# A minibinder for a cyanobacterial zinc-finger protein

The binder covered a largely hydrophobic surface with a charged rim, formed by an exposed strand edge, the adjoining loops and the C-terminal helix. That surface belonged to a transcription factor zinc-finger domain-containing protein from Cyanophyceae. Nothing here was measured: all structures and effects on binding were predictions.

Target sequence: MKPTTCPKCGSKLETLQFDDIEIERCCQCAGLWFDSLEAEQLKSIQGSEILDLGNPEENSRFDRLSKDIKCPRCRGKMLRMLDIDLYTIWYEKCTKCHGVWLDAGEFKRYKQNFQPKGVIKRAKEALRHMRQ

Starting binder: NLTIERHEDYYRVTIDEDGERDIQYLSREQIRAWRREAAQDPDITEEEFRELVLFLVRNPVQARRERERRERERNQ

Folding the sequences together gives this model.
């Protein structure tokens, strides 16, 4: 059963398709809903970033929200996930159905993360300098 | 001050510093990526790996907490 209501702003979700993968996008805020494993699948598909209407160089207006949201598909508890790589991304993942929500701009960031970039090496160097 | 618990499709990271306790969720891809990179440096011990994870997580966690605090004050 697909979600119909945006968990961030309450507007309608529209159904989109890319390479036969169906996702939902908020008509107002342009956030994206992915069923289980769909974000990972679309991340590996060239051109899928067109689904995301946001600007990856701008922070989401919802980054300041302190309250948890409920899963728009099943009303389950959502975990606020943190990925740290080329981009730092906060997004939500449902503990029950395992779908994910990414605000506008965040899927473009999500696609670019986890390339070999030497993040651990840079962190090690930064810690060494802080201790000096 | 840091614990990392593996779950089926995510990791739960607990940060306990200066009387504050934060719980953060990282993707399995995140931890796998950090482990792969760390494995390329034979000088990185398990203790040092945990320190690097704490260093990497601390700033975005603190930044979000501060944004949330400002939002609560604005709504009062």
């Amino acid at each position: 059963m697909k979600p119909t209501t945006c968990p961030k702003c309450g507007s309608k979700l529209e159904t989109l398709q890319f390479d036969d993968i169906e996702i939902e996008r908020c008509c107002q805020c342009a956030g994206l809903w992915f069923d289980s494993l769909e974000a990972e699948q679309l991340k590996s598909i060239q051109g899928s970033e067109i689904l995301d209407l946001g600007n990856p160089e701008e922070n989401s207006r919802f980054d300041r929200l302190s309250k948890d949201i409920k899963c728009p598909r099943c009303r389950g508890k959502m975990l606020r996930m943190l990925d740290i790589d080329l981009y730092t991304i906060w997004y939500e993942k449902c503990t029950k159905c395992h779908g994910v929500w990414l605000d506008a701009g965040e899927f473009k960031r999500y696609k670019q993360n986890f390339q070999p970039k030497g993040v651990i090496k840079r962190a090690k160097e930064a810690l060494r300098h802080m201790r000096q | 001050n840091l614990t990392i618990e593996r779950h089926e499709d995510y990791y739960r990271v607990t940060i306990d510093e200066d009387g504050e306790r934060d719980i953060q969720y990282l993707s399995r891809e995140q931890i796998r990526a950090w482990r792969r990179e760390a494995a390329q440096d034979p000088d990185i011990t398990e203790e040092e790996f945990r320190e690097l994870v704490l260093f990497l997580v601390r700033n975005p966690v603190q930044a979000r907490r501060e944004r949330e605090r400002r939002e609560r004050e604005r709504n009062q």

Each mutant was built on the best design so far, the parent, and compared with it. All mutations were in the binder.

## The strand edge and the loop after it

L26W + Q30Y + V57L sharply decreased predicted affinity. In the parent, binder Leu26 rested on target Leu82, Val57 grazed Leu82 and Ile84, and Gln30 hydrogen-bonded to the Ile84 backbone. The mutant could not be docked reliably, so crowding by the larger side chains was only a plausible explanation.

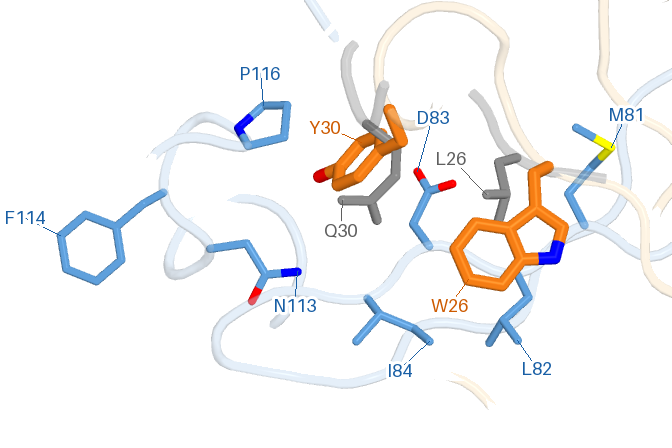
Q30Y and L26W near target Leu82, Ile84 and Phe114, with old side chains gray, new ones orange and target residues blue. The close-ups each come from a single predicted structure, whose polar contacts are dashed; a bond that most other predictions lack is treated as absent in the text.

L26Y + S27V also brought a large decrease in predicted affinity. Valine could not replace the hydrogen bond from binder Ser27 to target Asp83, and position 26 again gained a ring. With no trustworthy model of this complex, either could have been responsible.

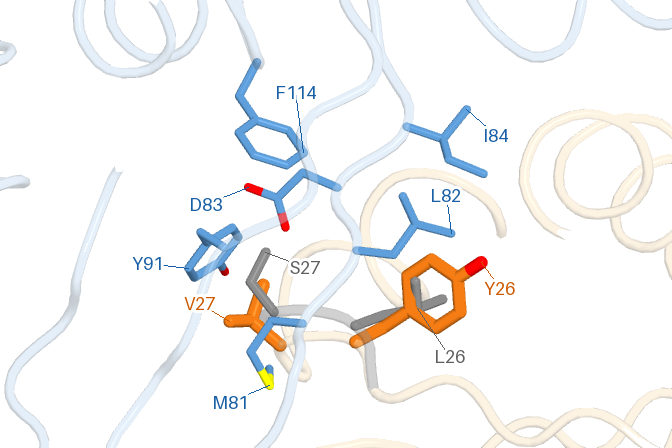
S27V and L26Y beside target Leu82, Asp83 and Tyr91.

## The rim and the sheet face

E29A + E68L left predicted affinity about the same. Binder Ala29 still touched target Phe114, and Leu68 lay against target Arg64, Leu65 and Ser66. The glutamates' salt bridges to target Lys43 and Arg80 disappeared, suggesting that they had contributed little.

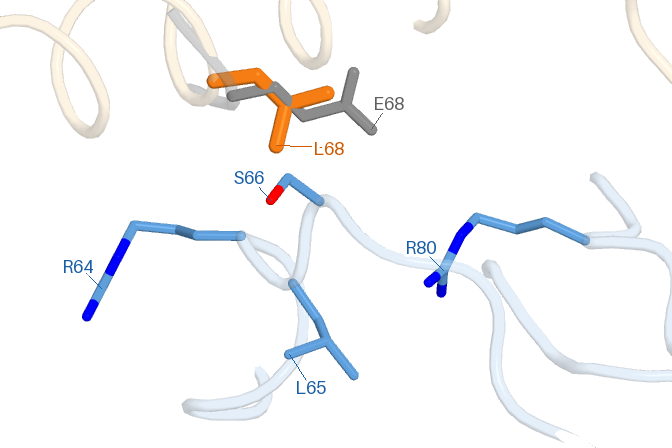
E68L with target Arg64, Leu65, Ser66 and Arg80.

With Y10W + L56V + R64Q, predicted affinity hardly moved. The larger binder Trp10 reached beyond target Leu79 to Met81 and Thr95, while Val56 exchanged target Val119 and Ala123 for Ile84. Replacing binder Arg64 removed a like-charge pairing with target Arg80, but also packing on Trp90. Gains and losses may have cancelled.

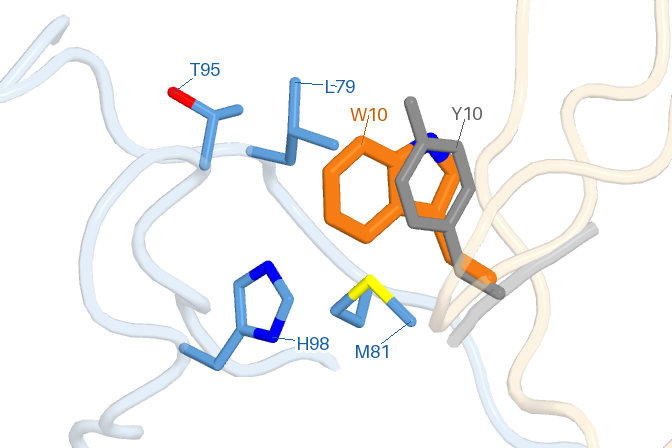
Y10W against target Leu79, Met81 and Thr95.

Y25R + L56F decreased predicted affinity steeply. Binder Arg25 kept tyrosine's packing on target Leu79 and Met81 and its backbone pairing with Leu82, and Phe56 added contacts with target Ile84 and Ile120. However, binder Asp9 lost its hold on target Lys93 and His98. A charge on a greasy patch may have been costly, as may extra bulk at position 56.

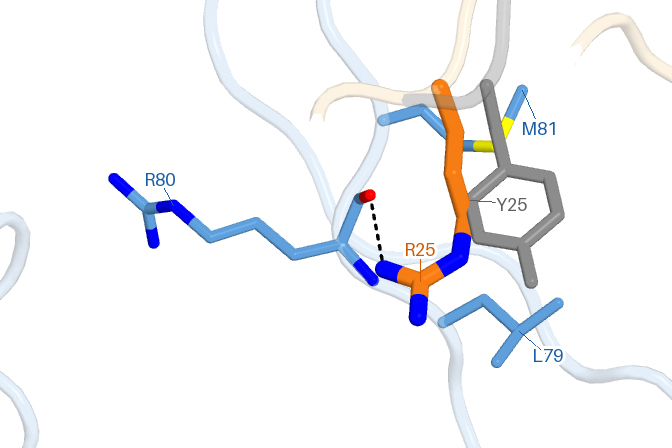
Y25R alongside target Leu79, Arg80 and Met81.

Predicted affinity decreased with D9R + Q30L + P60G. Binder Arg9 still reached target His98, but the charge reversal ended the salt bridge to Lys93. Leu30 could not make glutamine's hydrogen bond to the target Ile84 backbone and slipped off Phe114. Gly60 gained a backbone hydrogen bond to target Thr88 but gave up proline's packing on Leu82.

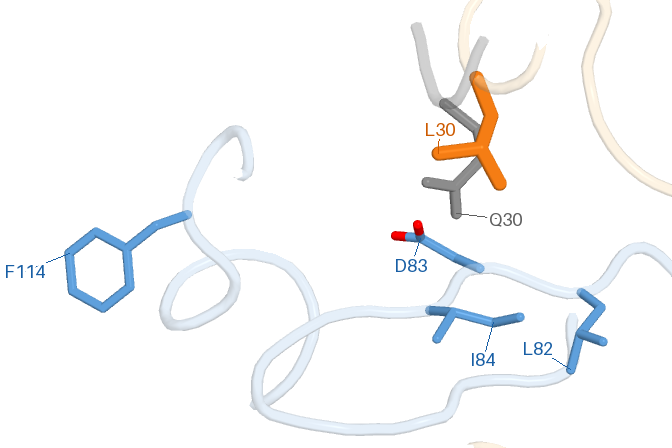
Q30L near target Leu82, Ile84 and Phe114.

S27Y + L52I produced a large decrease in predicted affinity. Binder Tyr27 leaned on target Tyr91 instead of bonding to Asp83, and Ile52 exchanged target Ala123 for Ile120. Binder Asp9 also let go of target His98, so the effects seemed to spread beyond the mutated sites.

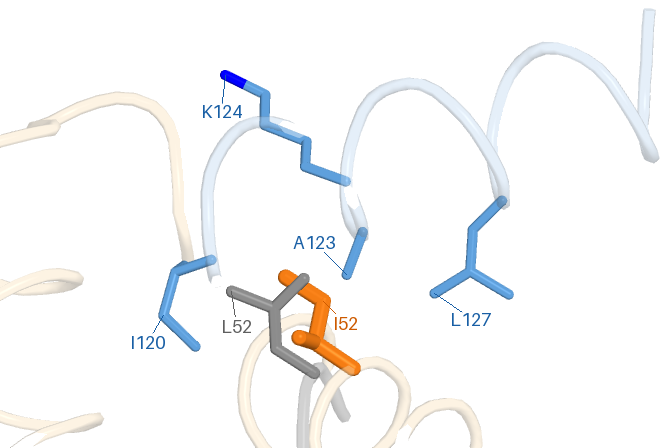
L52I among target Ile120, Ala123, Lys124 and Leu127.

For D9Q + Y10L + E68D, predicted affinity decreased. Neutral binder Gln9 found no lasting partner, Leu10 shifted from target Leu79 to Met81, and the shorter Asp68 touched target Arg64 without bridging to Arg80. Since that bridge had seemed dispensable earlier, the changes at positions 9 and 10 were likelier causes.

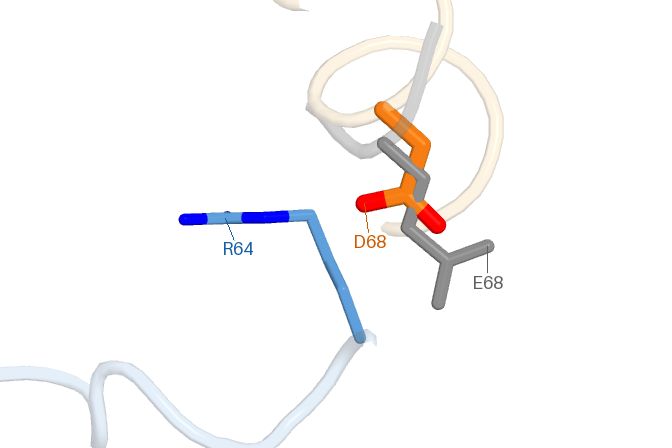
E68D beside target Arg64, with the old binder superimposed on the new pose.

S27H + E71A decreased predicted affinity too. Binder His27 only brushed target Asp83, while Ala71 settled against target Arg64, and binder Glu29 and Ala33 came away from target Phe114. Every replacement of Ser27 had removed a small hydrogen-bond donor well suited to a carboxylate, although none was tested alone.

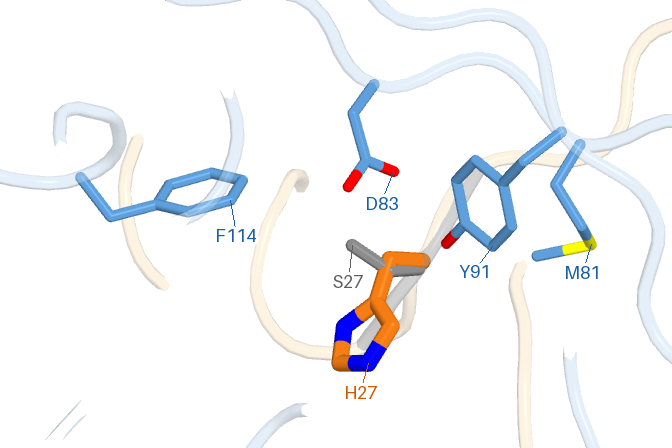
S27H near target Met81, Asp83, Tyr91 and Phe114.

## The hydrophobic center and its flanks

H7F + P60A increased predicted affinity, and this mutant became the parent. Binder position 7 made no persistent target contact before or after. Ala60 sat on target Leu82 and Ile84, whereas proline had touched Leu82 and Thr88. Alanine may have fitted this nonpolar patch better or regularized the binder's second helix, but an indirect effect of Phe7 remained possible.

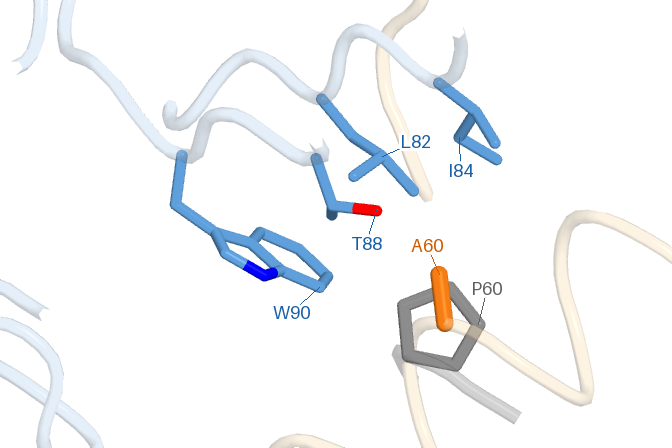
P60A with target Leu82, Ile84, Thr88 and Trp90.

Against this new parent, V57A + E68V decreased predicted affinity. Binder position 57 still only skimmed target Leu82 and Ile84. Glu68 had by now been hydrogen-bonding to the target Leu65 backbone, which valine's side chain could not do. Binder Asp9 also lost its bonds to target Lys93 and His98, for no evident reason.

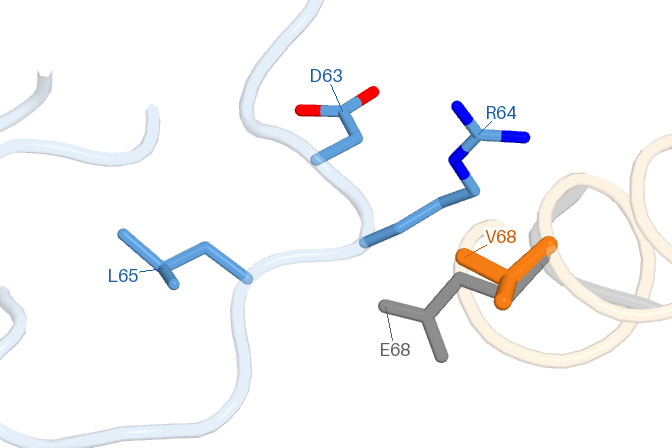
E68V next to target Asp63, Arg64 and Leu65.

E29N + E51R made no real difference to predicted affinity. Binder Asn29 stayed on target Phe114 and traded the Lys43 salt bridge for a hydrogen bond to Glu40. Arg51 lost glutamate's bridge to target Arg131. Again peripheral ion pairs appeared expendable, perhaps because water competes well for exposed charges.

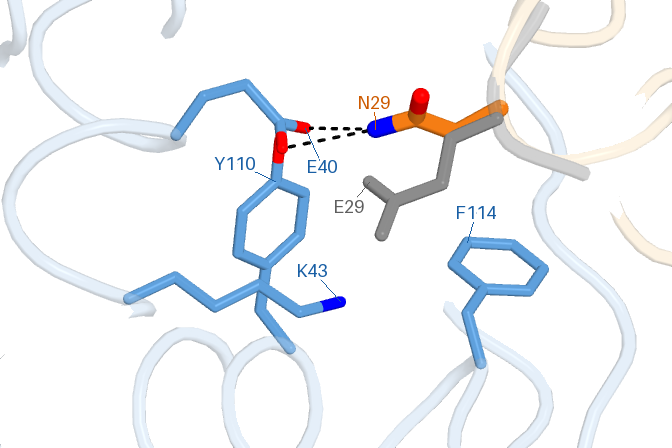
E29N with target Glu40, Lys43 and Phe114.

## The target's C-terminal helix and the neighboring strand

Predicted affinity increased with A38I + D43L + A60S, and all three mutations were carried forward. Binder Ala38 had scarcely reached target Ile120, whereas the larger Ile38 packed on Ala123, joined by binder Trp34 and Glu37. Position 43 remained marginal, brushing target Arg131 instead of Lys124, and Ser60 kept alanine's contacts. Better hydrophobic packing on the helix was a reasonable explanation, though no mutation was isolated.

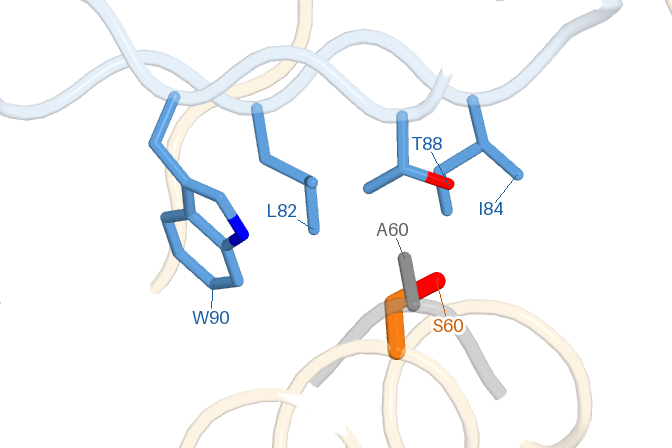
A60S with target Leu82, Ile84, Thr88 and Trp90.

E29I + E37Q + S60Q greatly decreased predicted affinity. Binder Ile29 left target Lys43 and Phe114 for Glu40. Gln37 escaped a like-charge pairing with target Asp85 but lost the hydrogen bond to the Ala123 backbone, and binder Trp34 and Ile38 also left Ala123. The longer Gln60 bonded to target Thr88 but came off Leu82, possibly for lack of room.

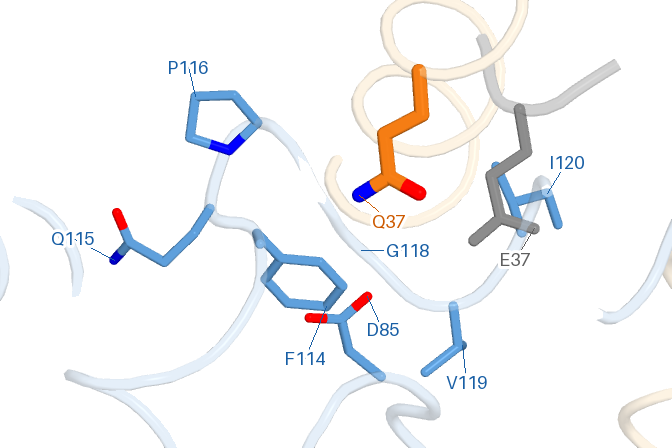
E37Q near target Asp85, Gly118, Val119 and Ile120.

E37D + L56A resulted in decreased predicted affinity. The shorter binder Asp37 bonded to the backbone of target Val119 and Ile120 rather than Ala123, and Ala56 touched target Ile84 instead of Ala126. Binder Trp34 and Ile38 again lost target Ala123, suggesting that the parent's arrangement against this helix mattered.

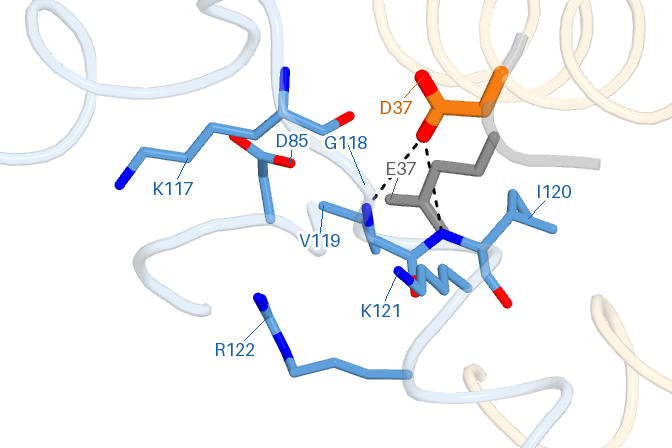
E37D beside target Val119, Ile120 and Lys121.

With Y25Q + S60H + R67A, the decrease in predicted affinity was large. Binder Gln25 added hydrogen bonds to the target Arg80 backbone, but offered Leu79 and Met81 no aromatic face. His60 bonded to target Thr88 and Arg122 while leaving Leu82, and Ala67 lost arginine's contacts with target Asn59 and Asp63. The new hydrogen bonds apparently did not repay those losses.

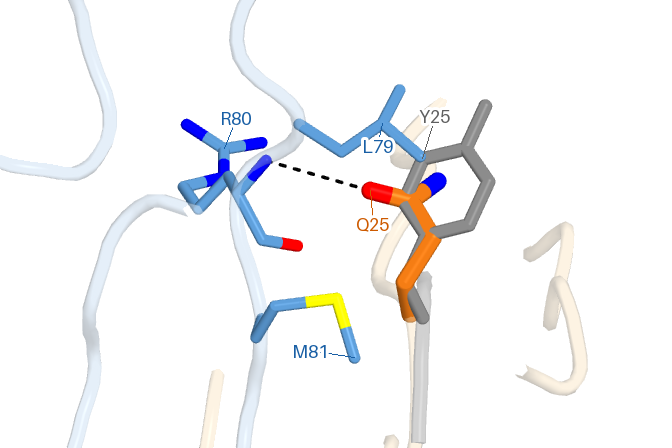
Y25Q along target Leu79, Arg80 and Met81.

## The resulting design

The best design carried H7F + A38I + D43L + P60S relative to the start. Its predicted affinity was far higher, and its interface was modelled with confidence.

Final binder: NLTIERFEDYYRVTIDEDGERDIQYLSREQIRAWRREIAQDPLITEEEFRELVLFLVRNSVQARRERERRERERNQ

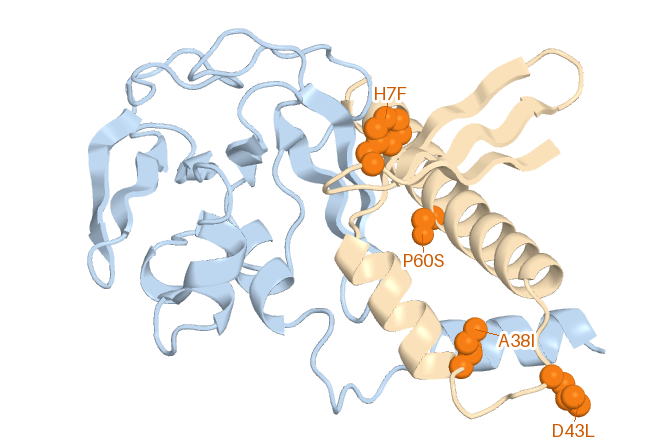
The final complex, with the target pale blue, the binder pale orange and side chains that differ from the start as orange spheres.

## What the predictions favored

Because mutations always came in groups, these preferences were inferences. Along the target strand, the predictions favored binder Tyr25 over Leu79 and Met81, Leu26 on Leu82, Ser27 bonding to Asp83, and Gln30 bonding to the Ile84 backbone. An acidic residue at binder position 9 suited target Lys93 and His98.

Binder position 60 did best with a small side chain, alanine or serine, against target Leu82 and Ile84. The target's C-terminal helix favored hydrophobic cover from binder Trp34, Ile38, Leu52, Phe55 and Leu56, with Glu37 reaching the target Ala123 backbone.

The salt bridges from binder positions 29 and 51 looked optional. The changes to avoid were aromatic rings at binder position 26, larger residues at 27, loss of the acid at 9, arginine or glutamine at 25, and glycine, glutamine or histidine at 60.